# Designing a minibinder for a YlxR domain-containing protein

How does a small helical protein recognize a surface crowded with arginines? Each offers a positive charge, several hydrogen-bond donors and a long stem to pack against, and each is already comfortable in water. That is the problem posed by this site on a YlxR domain-containing protein.

The target sequence: MVRRTRAVRTCVGCRQRASVQELLRFTAVGVEGDHVLRPDPDRRLPGRGAHLHPDPACLALAQRRRAFGRALRIGGVPDTDGLARHIEASPPTSGHPDRTRVASKVGRPT

The starting binder, 76 residues long: PLSEEDILEIQDEMDDGIEQFDYYMDNGIPIPDAMFKDIEDLMSIIKKYPKYFGKYYDKFKRILKIMKKLRKLRNQ

Co-folded model of the target and the binder:
């Protein structure tokens, strides 16, 4: 079965919409007050899910904004360790050009 | 009234719910009770805000009909 790879979702960290190919889906497991966030990179886990760029900056933004409770409709502060470890274990692709960007005057946002 | 941000997030939930149901059905995986409850909760949202989510009504109605039939067979 081909997944819906053309679908677009909102990153709960930076609030930008992106392709599901660029986002990590995750779910909450557990009971009220004891939720754990579980990464769902294959988009196969049942239940309410949310999406996040697999980037420590977007995870930190989501934590700071307390976005997980709203997005997943859960109470309390969930344990994010599993999600964080998954993001850390997913190194940037070796061909990604942004890490070696030459600082020219053209196109640099500030 | 719901904000544009709330509407988009709930639409993402609706689309996720449909995608997860289709995956389980296509792969013959038994429907968990948690998925059943989540689909019922989403249907309640559709009914509460038909202006924003009425487009999902027929799809979710069909899904719930299938899930109820499967649950009935499981209890036999």
């Amino acid at each position: 079965m081909v997944r819906r790879t053309r679908a677009v979702r909102t990153c709960v960290g930076c609030r930008q919409r992106a392709s599901v190919q660029e986002l990590l889906r995750f779910t909450a497991v557990g009971v009220e007050g004891d939720h754990v966030l579980r990464p769902d990179p294959d988009r196969r886990l049942p239940g309410r899910g949310a999406h996040l760029h697999p980037d420590p900056a977007c995870l930190a933004l989501a934590q700071r904004r307390r976005a997980f409770g709203r997005a997943l409709r859960i109470g309390g502060v969930p344990d994010t360790d599993g999600l964080a470890r998954h993001i850390e274990a997913s190194p940037p692709t070796s061909g990604h050009p942004d890490r070696t960007r030459v600082a020219s005057k053209v196109g640099r946002p500030t | 009234p719901l904000s544009e941000e709330d509407i988009l997030e709930i639409q993402d939930e609706m689309d996720d719910g449909i995608e997860q149901f289709d995956y389980y059905m296509d792969n013959g995986i038994p429907i968990p009770d948690a998925m059943f409850k989540d689909i019922e909760d989403l249907m309640s949202i559709i009914k509460k805000y038909p202006k924003y989510f009425g487009k999902y009504y027929d799809k979710f109605k069909r899904i719930l009909k299938i899930m109820k039939k499967l649950r009935k067979l499981r209890n036999q």

All structures here are computed, and effects on binding are predicted from them rather than measured. Each design is made from and compared with the best so far, called the parent.

## Helix 1 and the arginine surface

The binder's E5 rests against the target's R15 and forms a salt bridge with it. What happens when E5D shortens this acid by one carbon?

Predicted affinity is about the same, and the parent stays. D5 gives up the packing but keeps the salt bridge, so either length seems adequate.

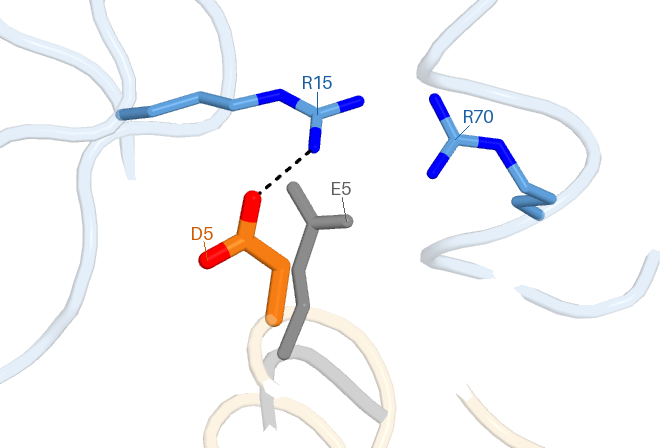
E5D near target R15 and R70, with the old side chain gray, the new one orange and target residues blue. The close-ups each come from a single predicted structure, whose polar contacts are dashed; the text goes by what most predictions agree on, which may be fewer bonds.

Farther along, binder E19 pairs with target R9, and binder Y24 lies against target P46. What if E19R reverses the charge while Y24F removes a hydroxyl?

The pair is predicted to diminish binding and is dropped. No reliable pose emerges. Repulsion from R9 is plausible, though the two mutations cannot be separated.

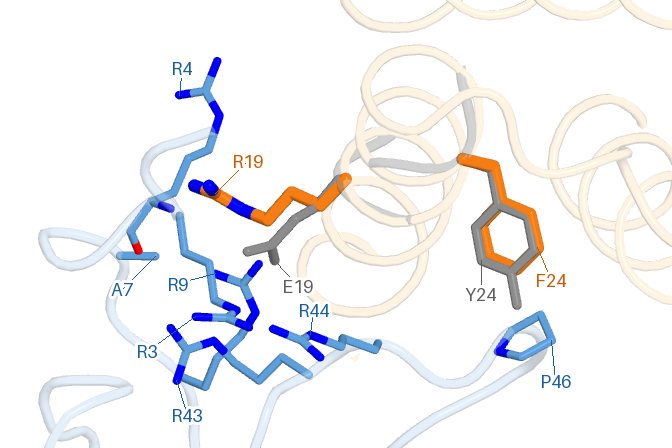
E19R and Y24F laid onto the parent's pose, near target R9, R43 and P46.

Suppose E5D, at the contact with target R15, comes with D26N, which neutralizes an acid that has no steady partner. Does that matter?

The design scores about level with the parent, which is kept. D5 again pairs with R15, and N26 makes no lasting contact, suggesting that charge at 26 contributes little.

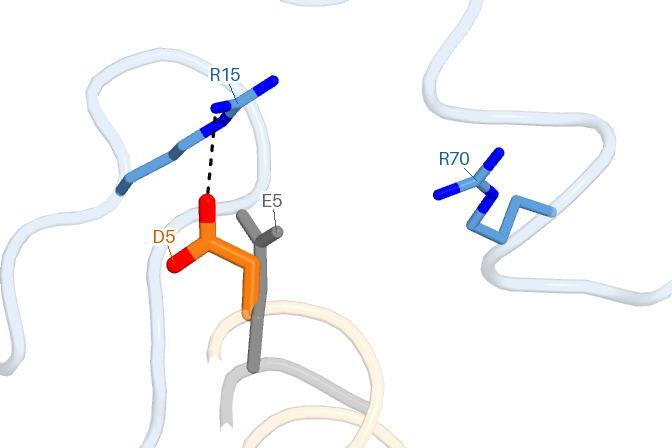
E5D beside target R15 and R70.

The binder's D16 forms a salt bridge with target R25. How does D16H, with its mostly neutral ring, compare?

It is expected to hurt and is set aside. The binder cannot be placed with confidence, but a likely cause is that histidine lacks the charge to pair with arginine.

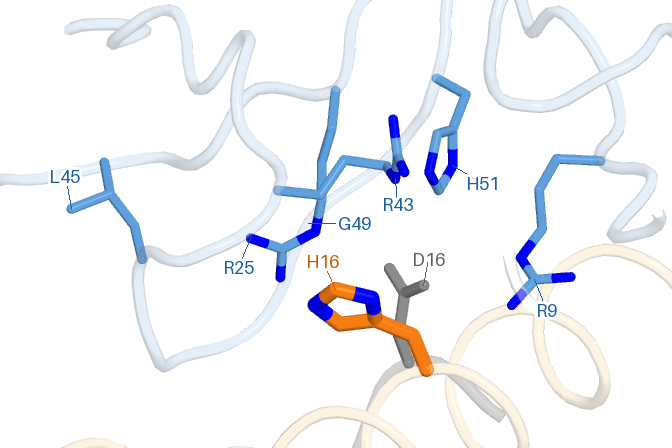
D16H among target R9, R25, R43 and H51.

Return to binder E19 and its salt bridge with target R9. What does the flexible, uncharged side chain of E19M do?

Predicted affinity decreases, so E19 stays. There is no dependable pose to inspect, but the result suggests that losing this acid is costly even without a charge reversal.

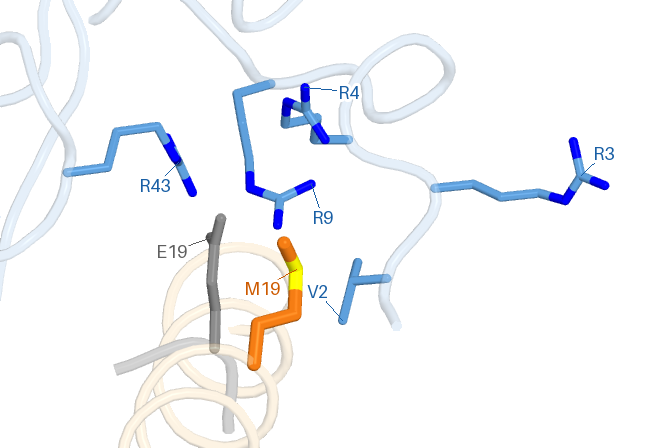
E19M near target R4, R9 and R43.

## Helix 1 beside the target's loops and strands

Binder Q20 hydrogen-bonds to the backbone of target R43. What follows when Q20N shortens the amide?

Predicted binding hardly changes, and the parent remains. N20 bonds instead to target R3 and the backbone of G47, perhaps an even exchange.

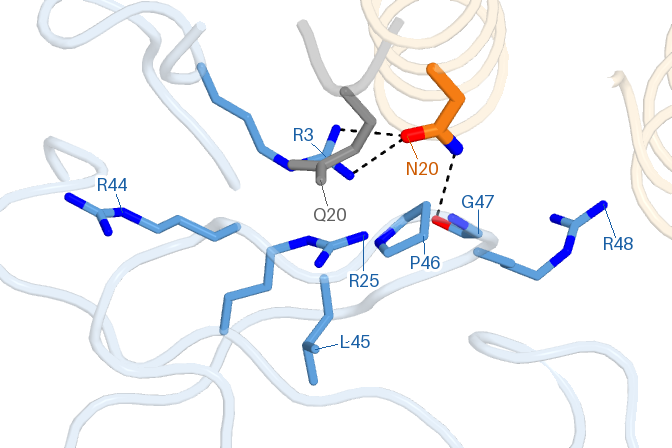
Q20N with target R3, P46 and G47.

Binder L8 only grazes target R17. Does the smaller, branched side chain of L8V make a difference?

The design scores much like the parent and is not adopted. V8 just brushes target T10 and R17, so neither side chain appears to bear much of the interface.

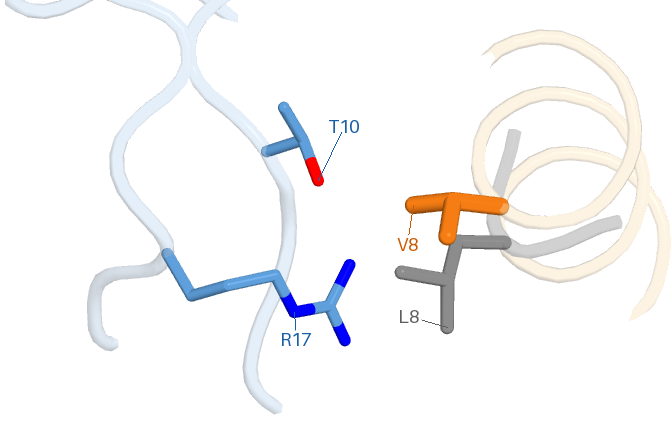
L8V beside target T10 and R17.

Binder D26 has no consistent contact with the target. What comes of extending its reach with D26E?

Predicted affinity holds steady, and the parent stays. The longer acid also finds no regular partner, probably because it lies at the rim of the site.

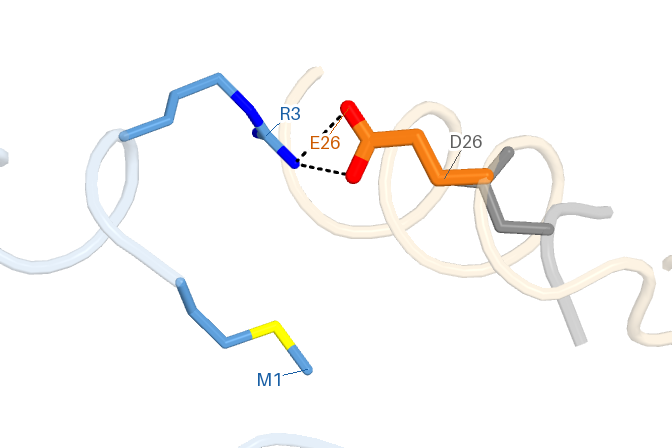
D26E near target M1 and R3.

Binder D12 packs against target R9, hydrogen-bonds to the T10 backbone and pairs with R17, which binder L8 grazes. How do L8M and D12L fare together?

They are predicted to diminish binding and are discarded. No trustworthy pose results. Leucine cannot make the polar contacts of D12, a likely cost, although L8M may share the blame.

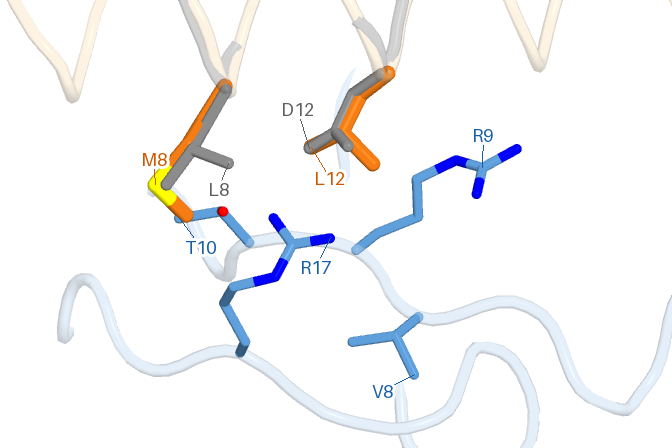
D12L and L8M laid onto the parent's pose, near target R9, T10 and R17.

Binder D15 skims target R9, while Q20 bonds to the target's R43 backbone. What if D15E lengthens the acid and Q20M swaps the amide for a thioether?

This design scores below the parent and is dropped. Its placement is uncertain. Losing the amide's hydrogen bonding could explain the result, but Q20M is not tested alone.

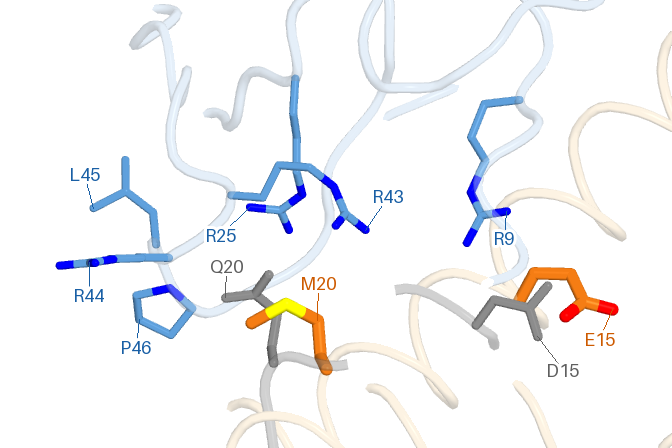
Q20M and D15E near target R9, R43 and P46.

Now combine D15E, at that light contact with target R9, with E19D, which shortens an acid paired with the same arginine. What would you expect?

Predicted affinity is essentially unchanged, and the parent is retained. E15 remains marginal, while D19 preserves the salt bridge. Taken with the methionine and arginine variants, this suggests that charge matters more than length at 19.

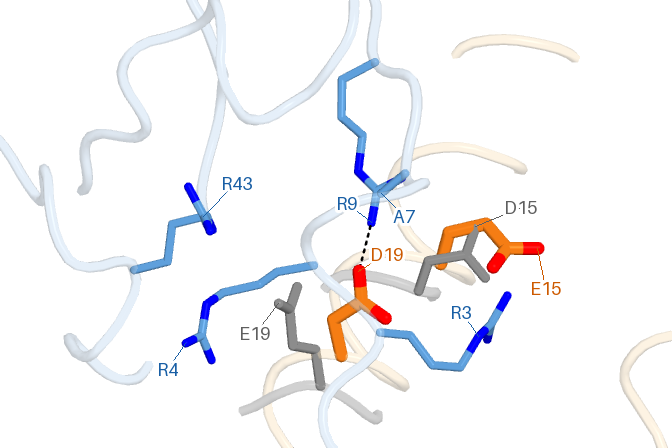
E19D and D15E near target R4, R9 and R43.

Binder D6 and D16 form salt bridges with target R70 and R25, respectively. What happens when D6K makes one positive and D16L makes the other nonpolar?

The combination is expected to hurt and is not kept. No convincing pose is found. Neither new residue can form those bridges, and lysine may repel R70, but their separate costs are unknown.

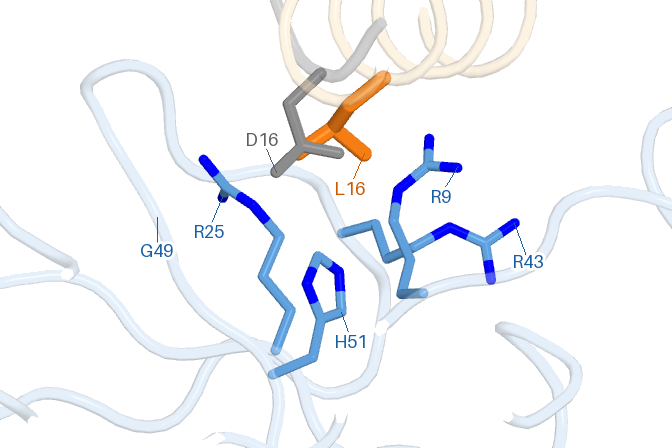
D16L among target R9, R25 and R43.

Binder D26 still lacks a steady partner. How does a hydrophobic replacement, D26I, behave?

It scores on a par with the parent, which stays. I26 packs against target M1, but contact with a presumably mobile chain end may be worth little.

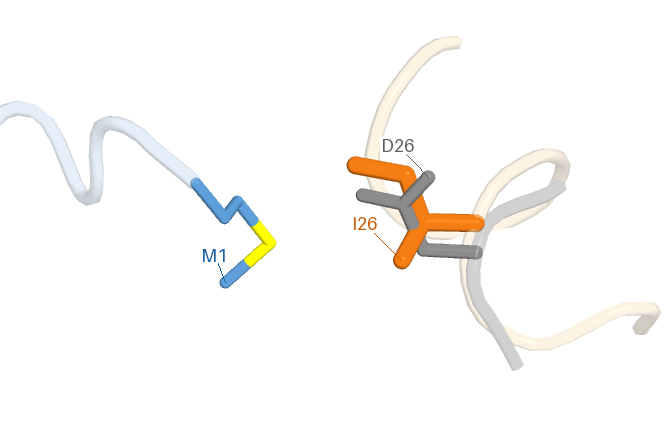
D26I beside target M1.

## Both helices and the surface around target A71 and P46

Binder E9 bridges target R15 and R70, and M35, on the binder's second helix, rests on target P46. What do an aromatic ring from E9Y and a small polar group from M35T bring?

Predicted affinity increases greatly, and this design becomes the parent. Y9 packs against target V12 and A71, while T35 has only a glancing contact with P46. Elsewhere, binder S3 gains a hydrogen bond to target R70, and binder D16 a salt bridge to target R43. Covering a nonpolar patch with the ring may outweigh the lost E9 salt bridges, though neither mutation can be credited alone.

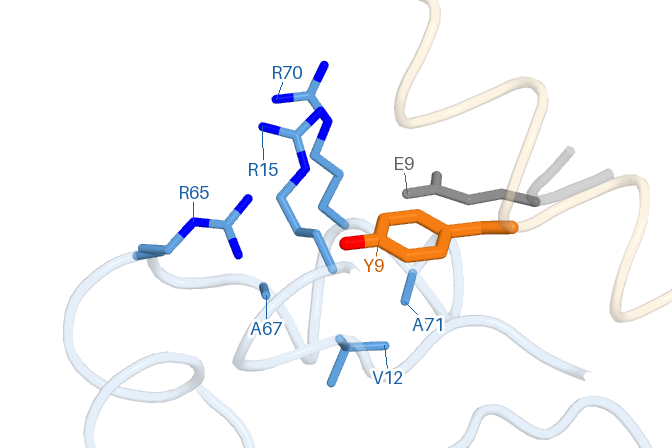
E9Y among target V12, R15, R70 and A71.

In this parent, binder E13 lies along target R48 and forms salt bridges with both R48 and R73. What does the compact, nonpolar E13V do?

It is predicted to diminish binding sharply and is rejected. V13 still packs against R48, but both bridges vanish, and binder D16 loses its links to target R9, R43 and H51. Packing apparently cannot replace charge here.

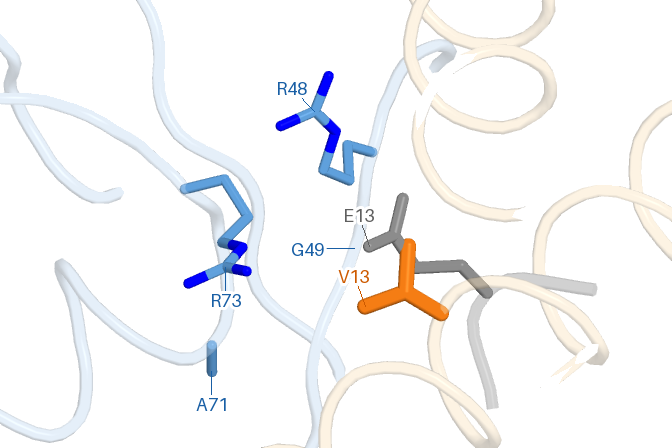
E13V near target R48, A71 and R73.

Binder D12 still contacts target R9 and the T10 backbone, while Q20 now bonds to the backbone of target L45. How does this parent respond to D12L with Q20Y?

The design scores far below it and is dropped. The complex cannot be modelled reliably. Both designs containing D12L lose ground, which points toward the aspartate's importance, but the bulky tyrosine could also interfere.

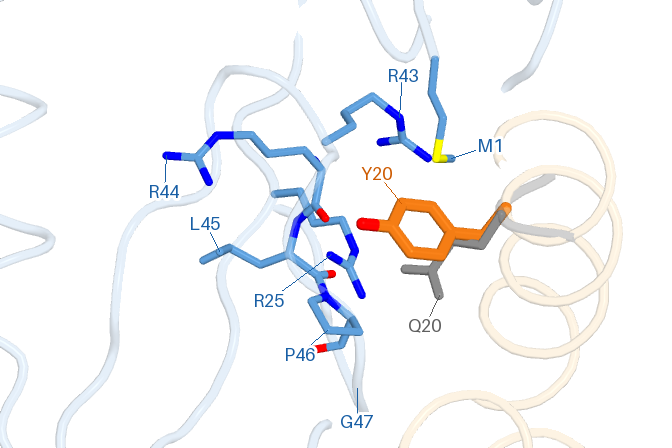
Q20Y laid onto the parent's pose, near target R43, L45 and P46.

Consider binder E13 again, paired with target R48 and R73. What if E13D keeps the charge on a shorter stem?

The mutation is predicted to boost binding and is carried forward. D13 retains only the R73 bridge. Meanwhile, binder D12 adds a hydrogen bond to target T10, and Q20 trades its L45 bond for packing on target P46 and a bond to the G47 backbone. The shorter acid may let the helix settle more favorably while supplying the charge that valine lacks.

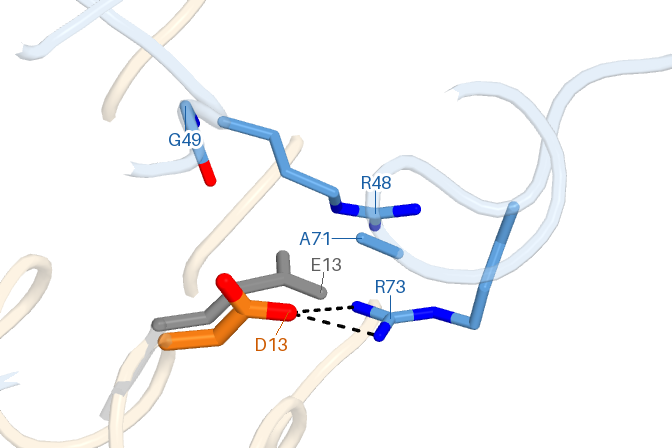
E13D near target R48, G49 and R73.

## The whole interface

The best design carries E9Y, E13D and M35T. It scores far above the starting binder, and its interface is predicted with confidence.

Its sequence: PLSEEDILYIQDDMDDGIEQFDYYMDNGIPIPDATFKDIEDLMSIIKKYPKYFGKYYDKFKRILKIMKKLRKLRNQ

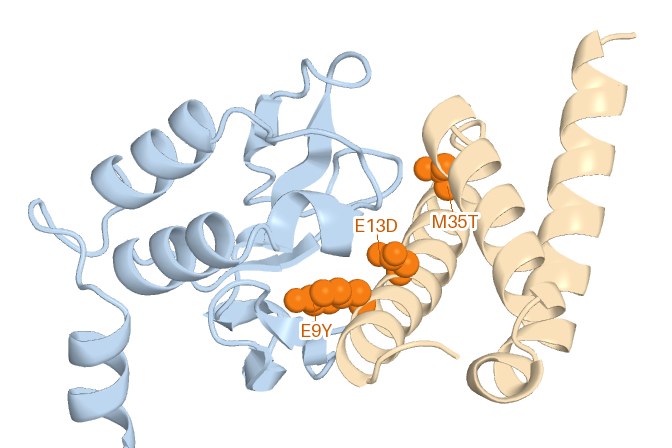
The final complex, with the target pale blue, the binder pale orange and side chains that differ from the start as orange spheres.

What, then, does this target want? The predictions favor an acidic face on helix 1. Binder E5 and D6 engage target R70, with E5 also reaching R15. D12 holds target T10 and R17, and D13 pairs with target R73. D16 and E19 share target R9 and R43, with D16 also meeting R25. Either acid appears to serve at 5 and 19, whereas aspartate is preferred at 13.

Beside these charges, the favored design places an aromatic ring at binder position 9, over target T10, V12 and A71. It arrives together with a small polar residue at 35, which in the final model bonds to the target's G47 backbone. An amide at 20 suits that same loop. Binder P32 and A34 cover target P46, and the helix 2 acids D38 and D41 pair with target R48.

The predictions offer little reason to vary position 26, or to make the conservative swaps L8V and D15E. They argue against giving up the acids at 13, 16 and 19. With less certainty, because the mutations come in pairs, they also discourage a positive charge at 6, a nonpolar residue at 12, and methionine or tyrosine at 20.